The target is a monooxygenase from Streptomonospora alba, or possibly one domain of it. The site spans strands, loops and a short stretch of helix, mixing small hydrophobic side chains with acidic ones and a tryptophan.

Target sequence: MSGMGDDEEEYHGPATLVAGGAEAEVEVHVSGHFDPLEGGYRWVGRVSADPVADAAYTSGDTAIVLRTPEGHEGRGKLAETNVWGGYRIVGSGTPPFAVPQVTPDED

Starting nanobody: QVQLVESGGGSVQAGGSLRLSCAASGSGFIIDVMGWYRQAPGKQRELVAAIGRNGSTVYADFVKGRFTISRDNAKNTVYLQMNSLKPEDTAVYYCKAVVSTPYDPFDLFDYWGQGTQVTVSS

Co-folded model of the target and the binder:
Amino acid sequence: MSGMGDDEEEYHGPATLVAGGAEAEVEVHVSGHFDPLEGGYRWVGRVSADPVADAAYTSGDTAIVLRTPEGHEGRGKLAETNVWGGYRIVGSGTPPFAVPQVTPDED
Amino acid sequence: QVQLVESGGGSVQAGGSLRLSCAASGSGFIIDVMGWYRQAPGKQRELVAAIGRNGSTVYADFVKGRFTISRDNAKNTVYLQMNSLKPEDTAVYYCKAVVSTPYDPFDLFDYWGQGTQVTVSS
Repeated sequence: MSGMGDDEEEYHGPATLVAGGAEAEVEVHVSGHFDPLEGGYRWVGRVSADPVADAAYTSGDTAIVLRTPEGHEGRGKLAETNVWGGYRIVGSGTPPFAVPQVTPDED
Repeated sequence: QVQLVESGGGSVQAGGSLRLSCAASGSGFIIDVMGWYRQAPGKQRELVAAIGRNGSTVYADFVKGRFTISRDNAKNTVYLQMNSLKPEDTAVYYCKAVVSTPYDPFDLFDYWGQGTQVTVSS
């Protein structure tokens, strides 16, 4: 039941964050869009505060996997712009949520 | 607003034990992370241990199984059981809480305790 201009997809809810060799159950808000300049899907989001993310970020091991309950996985990284321990995440390619199959991929 | 009240610090001989407590009080917030940092003279503040709302834990490498963090969510209280204390553990220990609002889990605030001195004599 999407409104007009819905080229972006999003997910808000629980997820498993894999970071620094550990897992944590977190709350996320992620969204994405196809980037026609780069020719690929890009997604960004936020992760609720959790010590697993903080430990991974401060050790420099920022690569993450985000898994949502429907079984979608996205690979990305922790990006920090807020010193309060809240982390942003950024990724490209397969997002951790369903994307409609209306990709501009023609032969 | 959240207030943190620490207790349990003091002086102990090497090899001894201490149990730190930090109780969080206040309303209108969800306490997502609680934990302990320490700062020795001439050093930067460093993480000791932290525990998330869902039970996830992290420990600094120097802990090496000597300390255990635990959390009583009904009392909004975090504990640090410190065993096999060494003179190198001498520091001010600070409780930290990271909280969110009930309506936005990404609207985060930090609160720090006043710190409690731990002194380990040889």

Nothing here comes from an assay: structures and effects on binding are all computed. Residues are numbered sequentially along each chain, without an antibody numbering scheme. Every mutation is in the binder, and each step builds on the best design so far, the parent.

## Step 1: A50F+L108R

Would A50F+L108R disrupt binding?

Result: Yes, predicted binding is badly disrupted.

The parent's A50 rests on target P51, and its L108 on target A49. The variant has no reliable pose; added bulk or charge against these small nonpolar residues could be responsible.

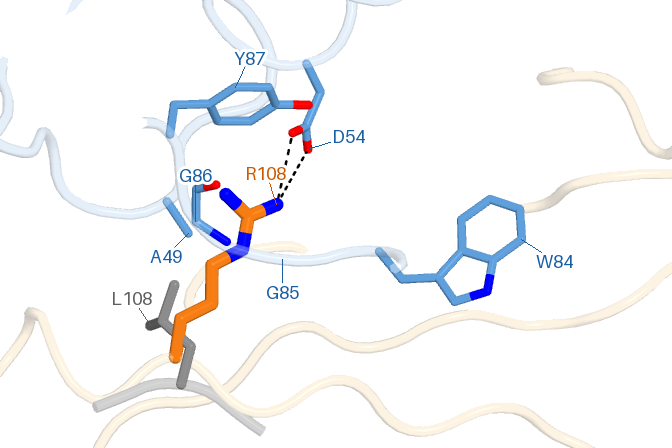
L108R near target A49 and W84, with the old side chain gray, the new one orange and target residues blue. Each close-up shows one of several predicted models, with close polar atoms joined by dashes; the text counts only contacts that most of the models share.

## Step 2: I51P+D110A

Does I51P+D110A push affinity up or down?

Result: Far down, in the prediction.

Binder I51 only grazes target P51, while D110 lies against target W84. No convincing complex emerges. Proline may distort the start of CDR2, though alanine's effect cannot be separated out.

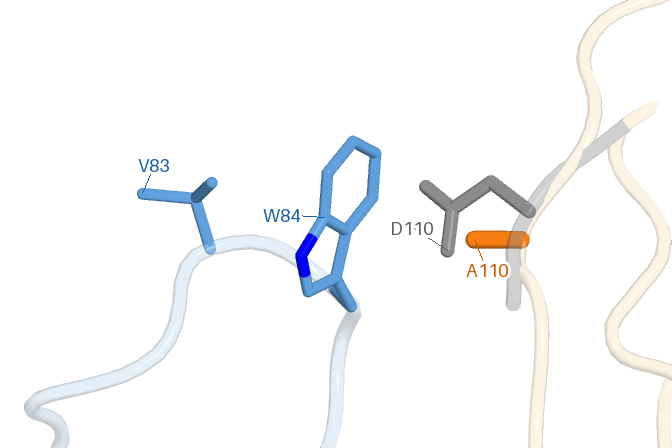
D110A beside target V83 and W84, overlaid on the parent's pose.

## Step 3: D32I+S56V

Is the interaction likely to be reinforced by D32I+S56V?

Result: No, it is predicted to be severely undermined.

Binder D32 merely brushes target A49, but S56 hydrogen-bonds to target D50. Valine lacks the necessary hydroxyl, which may be why the variant finds no dependable placement.

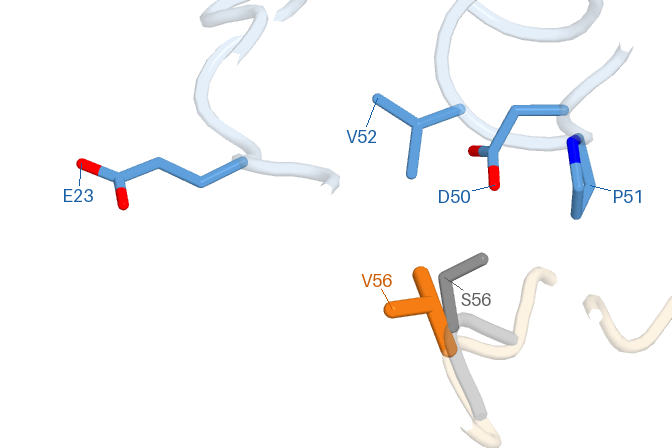
S56V near target D50, overlaid on the parent's pose.

## Step 4: D32N+V33A

Could D32N+V33A give a tighter hold?

Result: No, the modelled hold is much looser.

Next to the lightly engaged D32, binder V33 covers target A49, D50 and P51. The pose becomes uncertain, perhaps because alanine is too short to do the same.

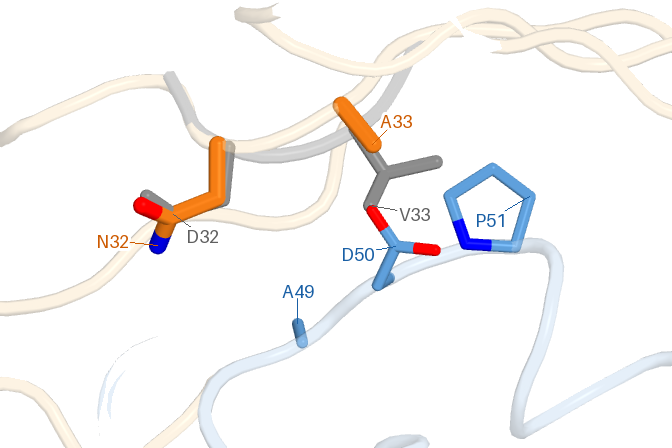
D32N+V33A by target A49, D50 and P51, overlaid on the parent's pose.

## Step 5: V58Y

Is the V58Y variant a poorer binder than the parent?

Result: Yes, it is predicted to be far poorer.

Binder V58 nestles against P51, V52 and A55 on the target's helix. Tyrosine alone is enough to unsettle the pose, suggesting a poor fit for its large ring.

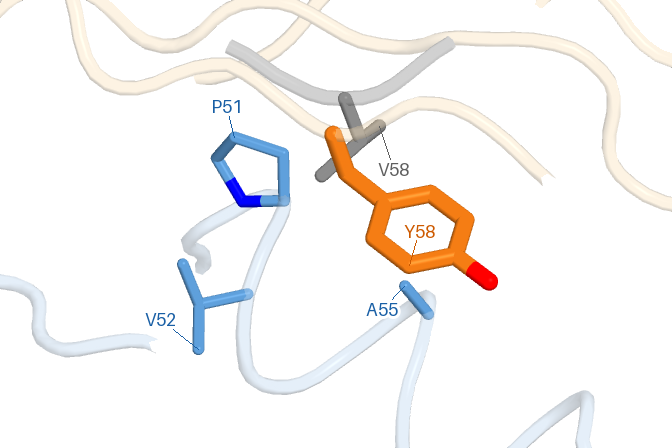
V58Y beside target P51, V52 and A55.

## Step 6: A50M+S56L

Which way does A50M+S56L shift affinity?

Result: Downward; computed affinity drops steeply.

Methionine enlarges the small residue facing target P51, and leucine gives up the hydrogen bond to target D50. Either could explain the lack of a credible pose.

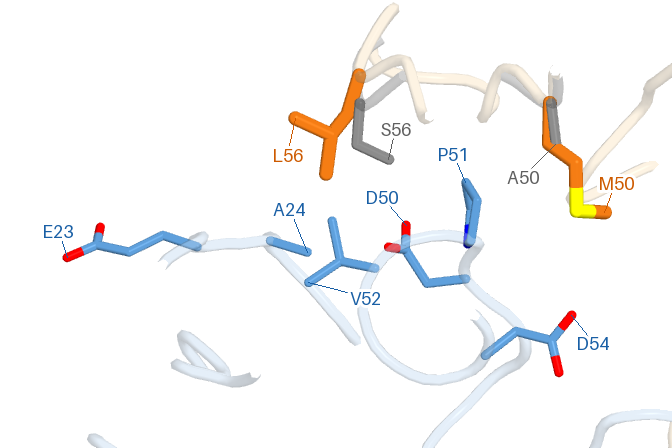
A50M+S56L near target D50 and P51, overlaid on the parent's pose.

## Step 7: S56K+F106K

Would S56K+F106K disrupt binding?

Result: Yes, severely, as modelled.

Binder F106, in CDR3, lies across target E27, V28, H29, R46, V47 and S48. Lysine might seem suited to the nearby acids, but these mutations remove both that ring and the S56 hydroxyl, and no stable placement is found.

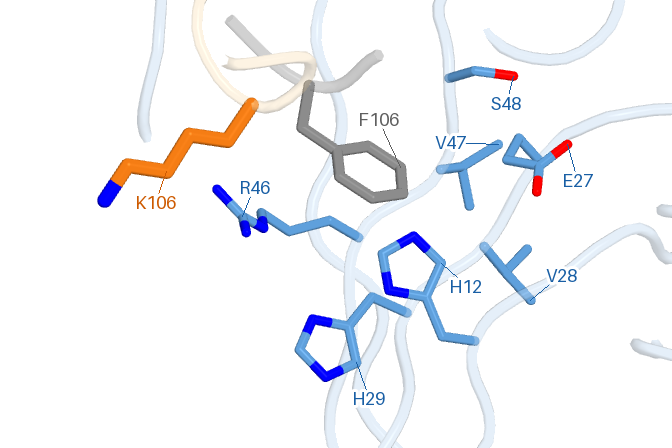
F106K among target E27, H29 and R46, overlaid on the parent's pose.

## Step 8: V58N+L108P

Would you expect V58N+L108P to raise or lower affinity?

Result: Predicted affinity is far lower.

Asparagine brings a polar amide to the target's hydrophobic helix patch, while proline constrains CDR3 where leucine meets target A49. The pose is unreliable, and either change could be the cause.

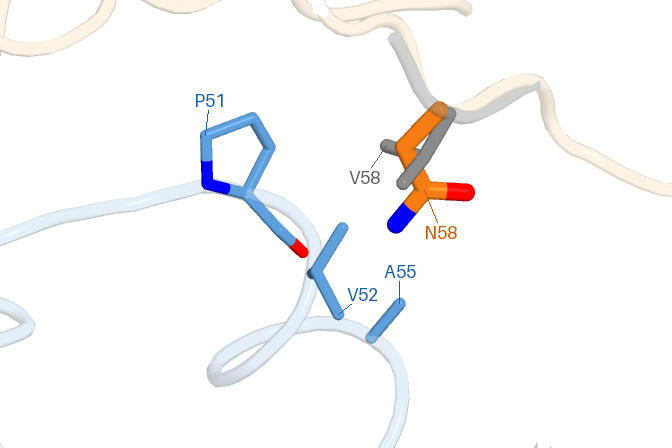
V58N by target P51, V52 and A55, overlaid on the parent's pose.

## Step 9: D32S+F106Y

Is D32S+F106Y likely to strengthen the interaction?

Result: No, the computed interaction is greatly weakened.

Serine replaces a marginal contact with target A49, and tyrosine adds a hydroxyl to the closely surrounded F106 ring. No trustworthy pose results; the hydroxyl may lack room, but it is not tested alone.

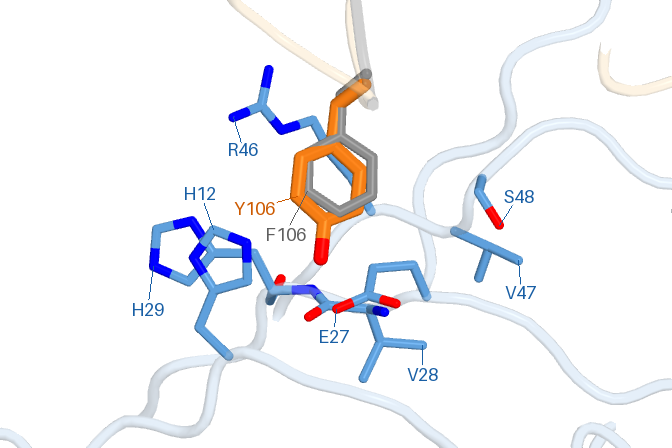
F106Y among target E27, H29 and R46, overlaid on the parent's pose.

## Step 10: F106W

Could F106W tighten the binder's grip?

Result: No, the predicted grip is far looser.

Tryptophan keeps an aromatic ring yet leaves the pose in doubt. The surface around target H29 and R46 apparently suits phenylalanine's particular size and shape.

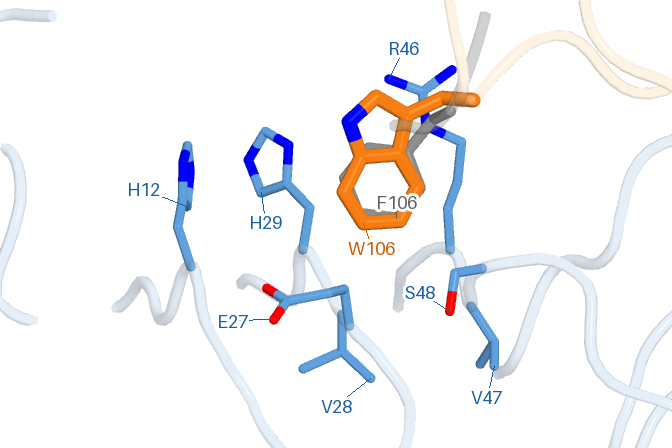
F106W among target E27, H29 and R46.

## Step 11: G52F+D110S

Is G52F+D110S a poorer binder than the parent?

Result: Yes, much poorer by prediction.

Binder G52 skims target D50 and P51, where a ring could well collide. Serine also changes the residue against target W84, so the missing pose cannot be pinned on either.

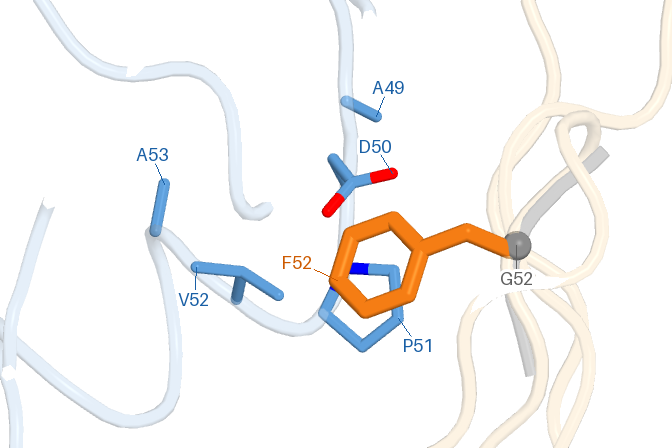
G52F near target D50 and P51, overlaid on the parent's pose.

## Step 12: V33Q

In which direction does V33Q move affinity?

Result: Downward; expected affinity plainly drops.

Glutamine keeps contact with target P51 and gains a hydrogen bond to target D54, but loses valine's packing on target A49 and D50. The new bond seems not to repay the lost close fit.

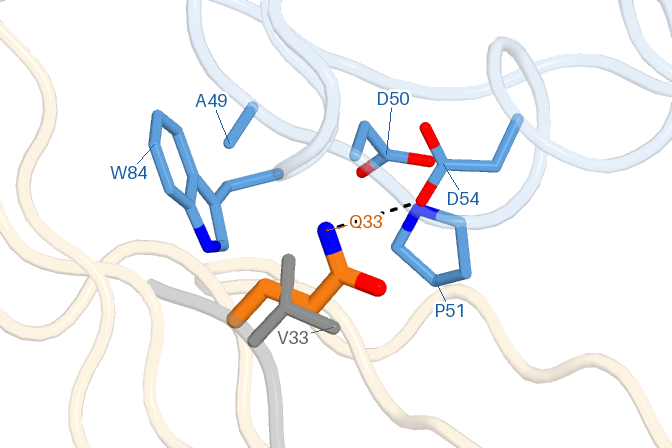
V33Q with target A49, D50, P51 and D54.

## Step 13: L108G

Would L108G disrupt binding?

Result: Yes, modelled binding suffers heavily.

Glycine removes the side chain touching target A49 and makes the backbone more flexible. A floppier CDR3 could explain why no clear pose survives.

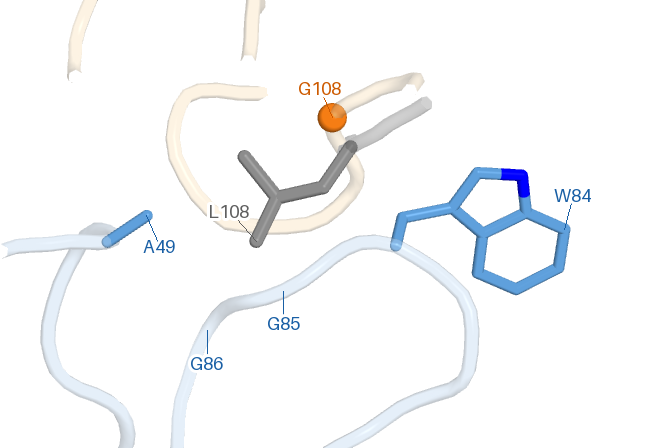
L108G near target A49 and W84.

## Step 14: D32F+N54H

Do you think D32F+N54H pushes affinity up or down?

Result: Up, in the prediction.

Where binder D32 only brushed target A49, phenylalanine presses on both S48 and A49. Binder H54 packs against target E25, replacing asparagine's hydrogen bond to its backbone. Elsewhere, binder L108 gains a backbone-to-backbone hydrogen bond with target W84, while P105 loses its packing on target E27. The rings plausibly bury more surface, though neither can be credited alone. This becomes the parent.

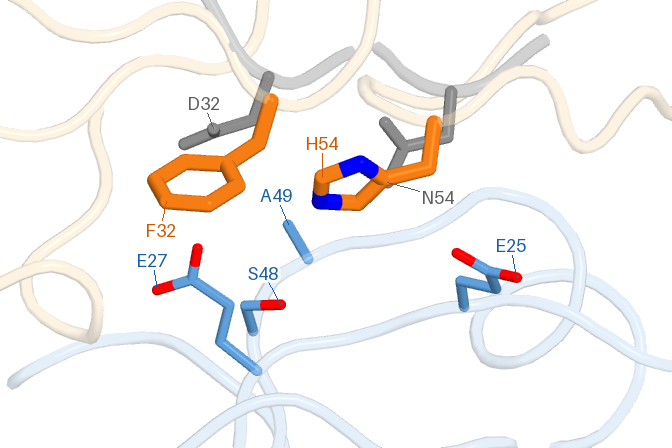
D32F+N54H beside target E25, S48 and A49.

## Step 15: S56K+V58I

Is the interaction likely to be reinforced by S56K+V58I?

Result: No, it is expected to weaken drastically.

Binder S56 now touches target A24 as well as bonding to D50, and V58 meets target P51 and A55. Both replacements are larger and may crowd this region; the variant has no convincing pose.

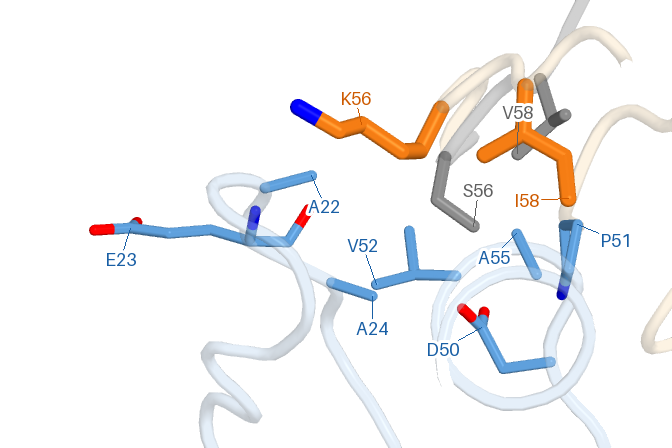
S56K+V58I near target A24, D50, P51 and A55.

## Step 16: L108S

Could L108S give a tighter hold?

Result: Yes, the predicted hold is tighter.

Serine gives up leucine's packing on target A49 and G85 but keeps the backbone hydrogen bond to W84, and binder F109 now settles against that tryptophan. A small side chain may let the loop reseat without glycine's looseness, although glycine was tried in an earlier parent. L108S is carried forward.

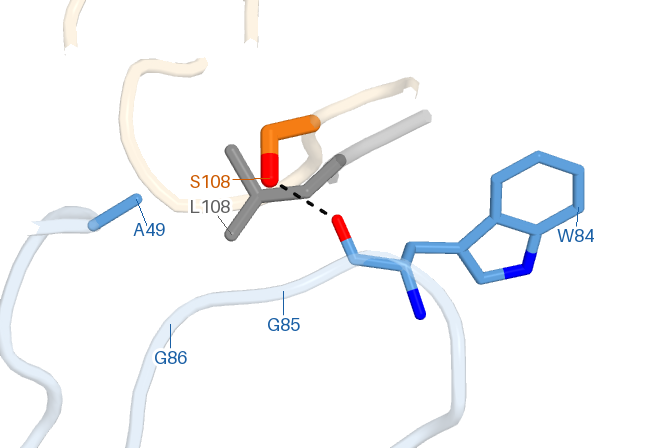
L108S near target A49, W84 and G85.

## Step 17: F32N+F109E

Is F32N+F109E a poorer binder than the parent?

Result: No, it is predicted to be about equivalent.

Binder N32 keeps contact with target A49 but not S48, and E109 loses phenylalanine's contact with target W84. The contacts do not explain why this costs so little. The parent stays.

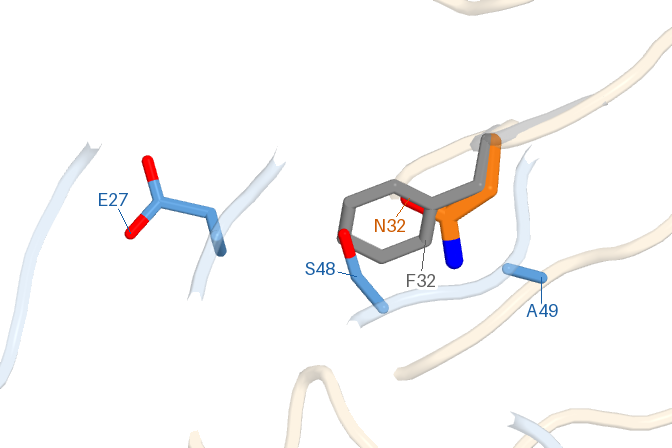
F32N near target S48 and A49.

## Step 18: P105I+D110P

Which way does P105I+D110P shift affinity?

Result: Upward; predicted affinity rises.

Binder P105 only grazes target S48, whereas isoleucine packs on target E27. Binder D110 has by now no steady contact, whereas proline lies against target W84, a common pairing of rings. Binder V58 also regains target V52. The added packing probably helps, though each mutation's share is unknown. Both are kept.

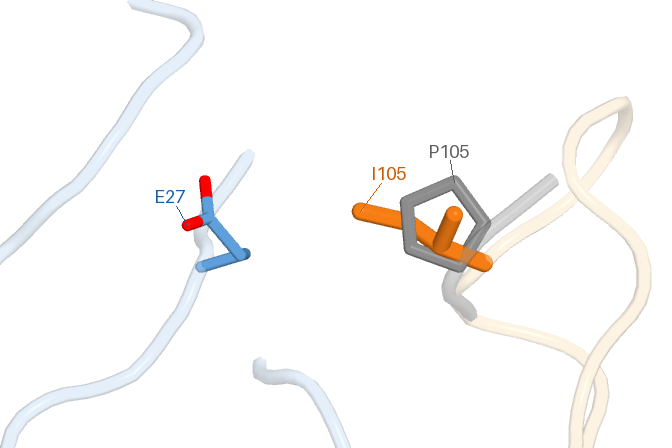
P105I beside target E27.

## The best design

The best design carries D32F+N54H+P105I+L108S+D110P. It is predicted to bind far better than the start, with a confidently modelled interface.

Final sequence: QVQLVESGGGSVQAGGSLRLSCAASGSGFIIFVMGWYRQAPGKQRELVAAIGRHGSTVYADFVKGRFTISRDNAKNTVYLQMNSLKPEDTAVYYCKAVVSTPYDIFDSFPYWGQGTQVTVSS

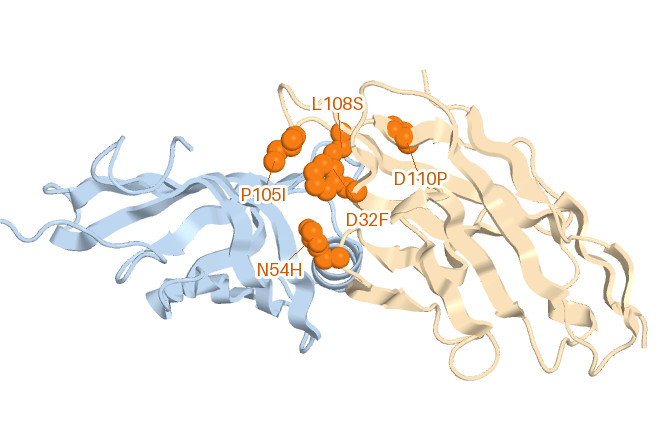
The final complex, with the target pale blue, the binder pale orange and side chains that differ from the start as orange spheres.

## What the target wants

The predictions favor phenylalanine at binder position 106, spanning target E27 to H29 and R46 to S48, with its backbone hydrogen-bonded to R46. They also favor compact residues around target A49 to A55: binder V33, A50 and V58 for packing, and S56 for its hydrogen bond to D50. The evidence for A50 and S56 comes only from paired mutations.

Other positions have more latitude. The favored combination puts binder F32 on target S48 and A49, H54 on E25, I105 on E27 and P110 on W84, with a small serine at binder 108. The ring at 32 appears dispensable.

The predictions argue against tryptophan at 106, tyrosine at 58, glutamine at 33 and glycine at 108 and, less directly, against adding bulk at binder 50, 52 or 56.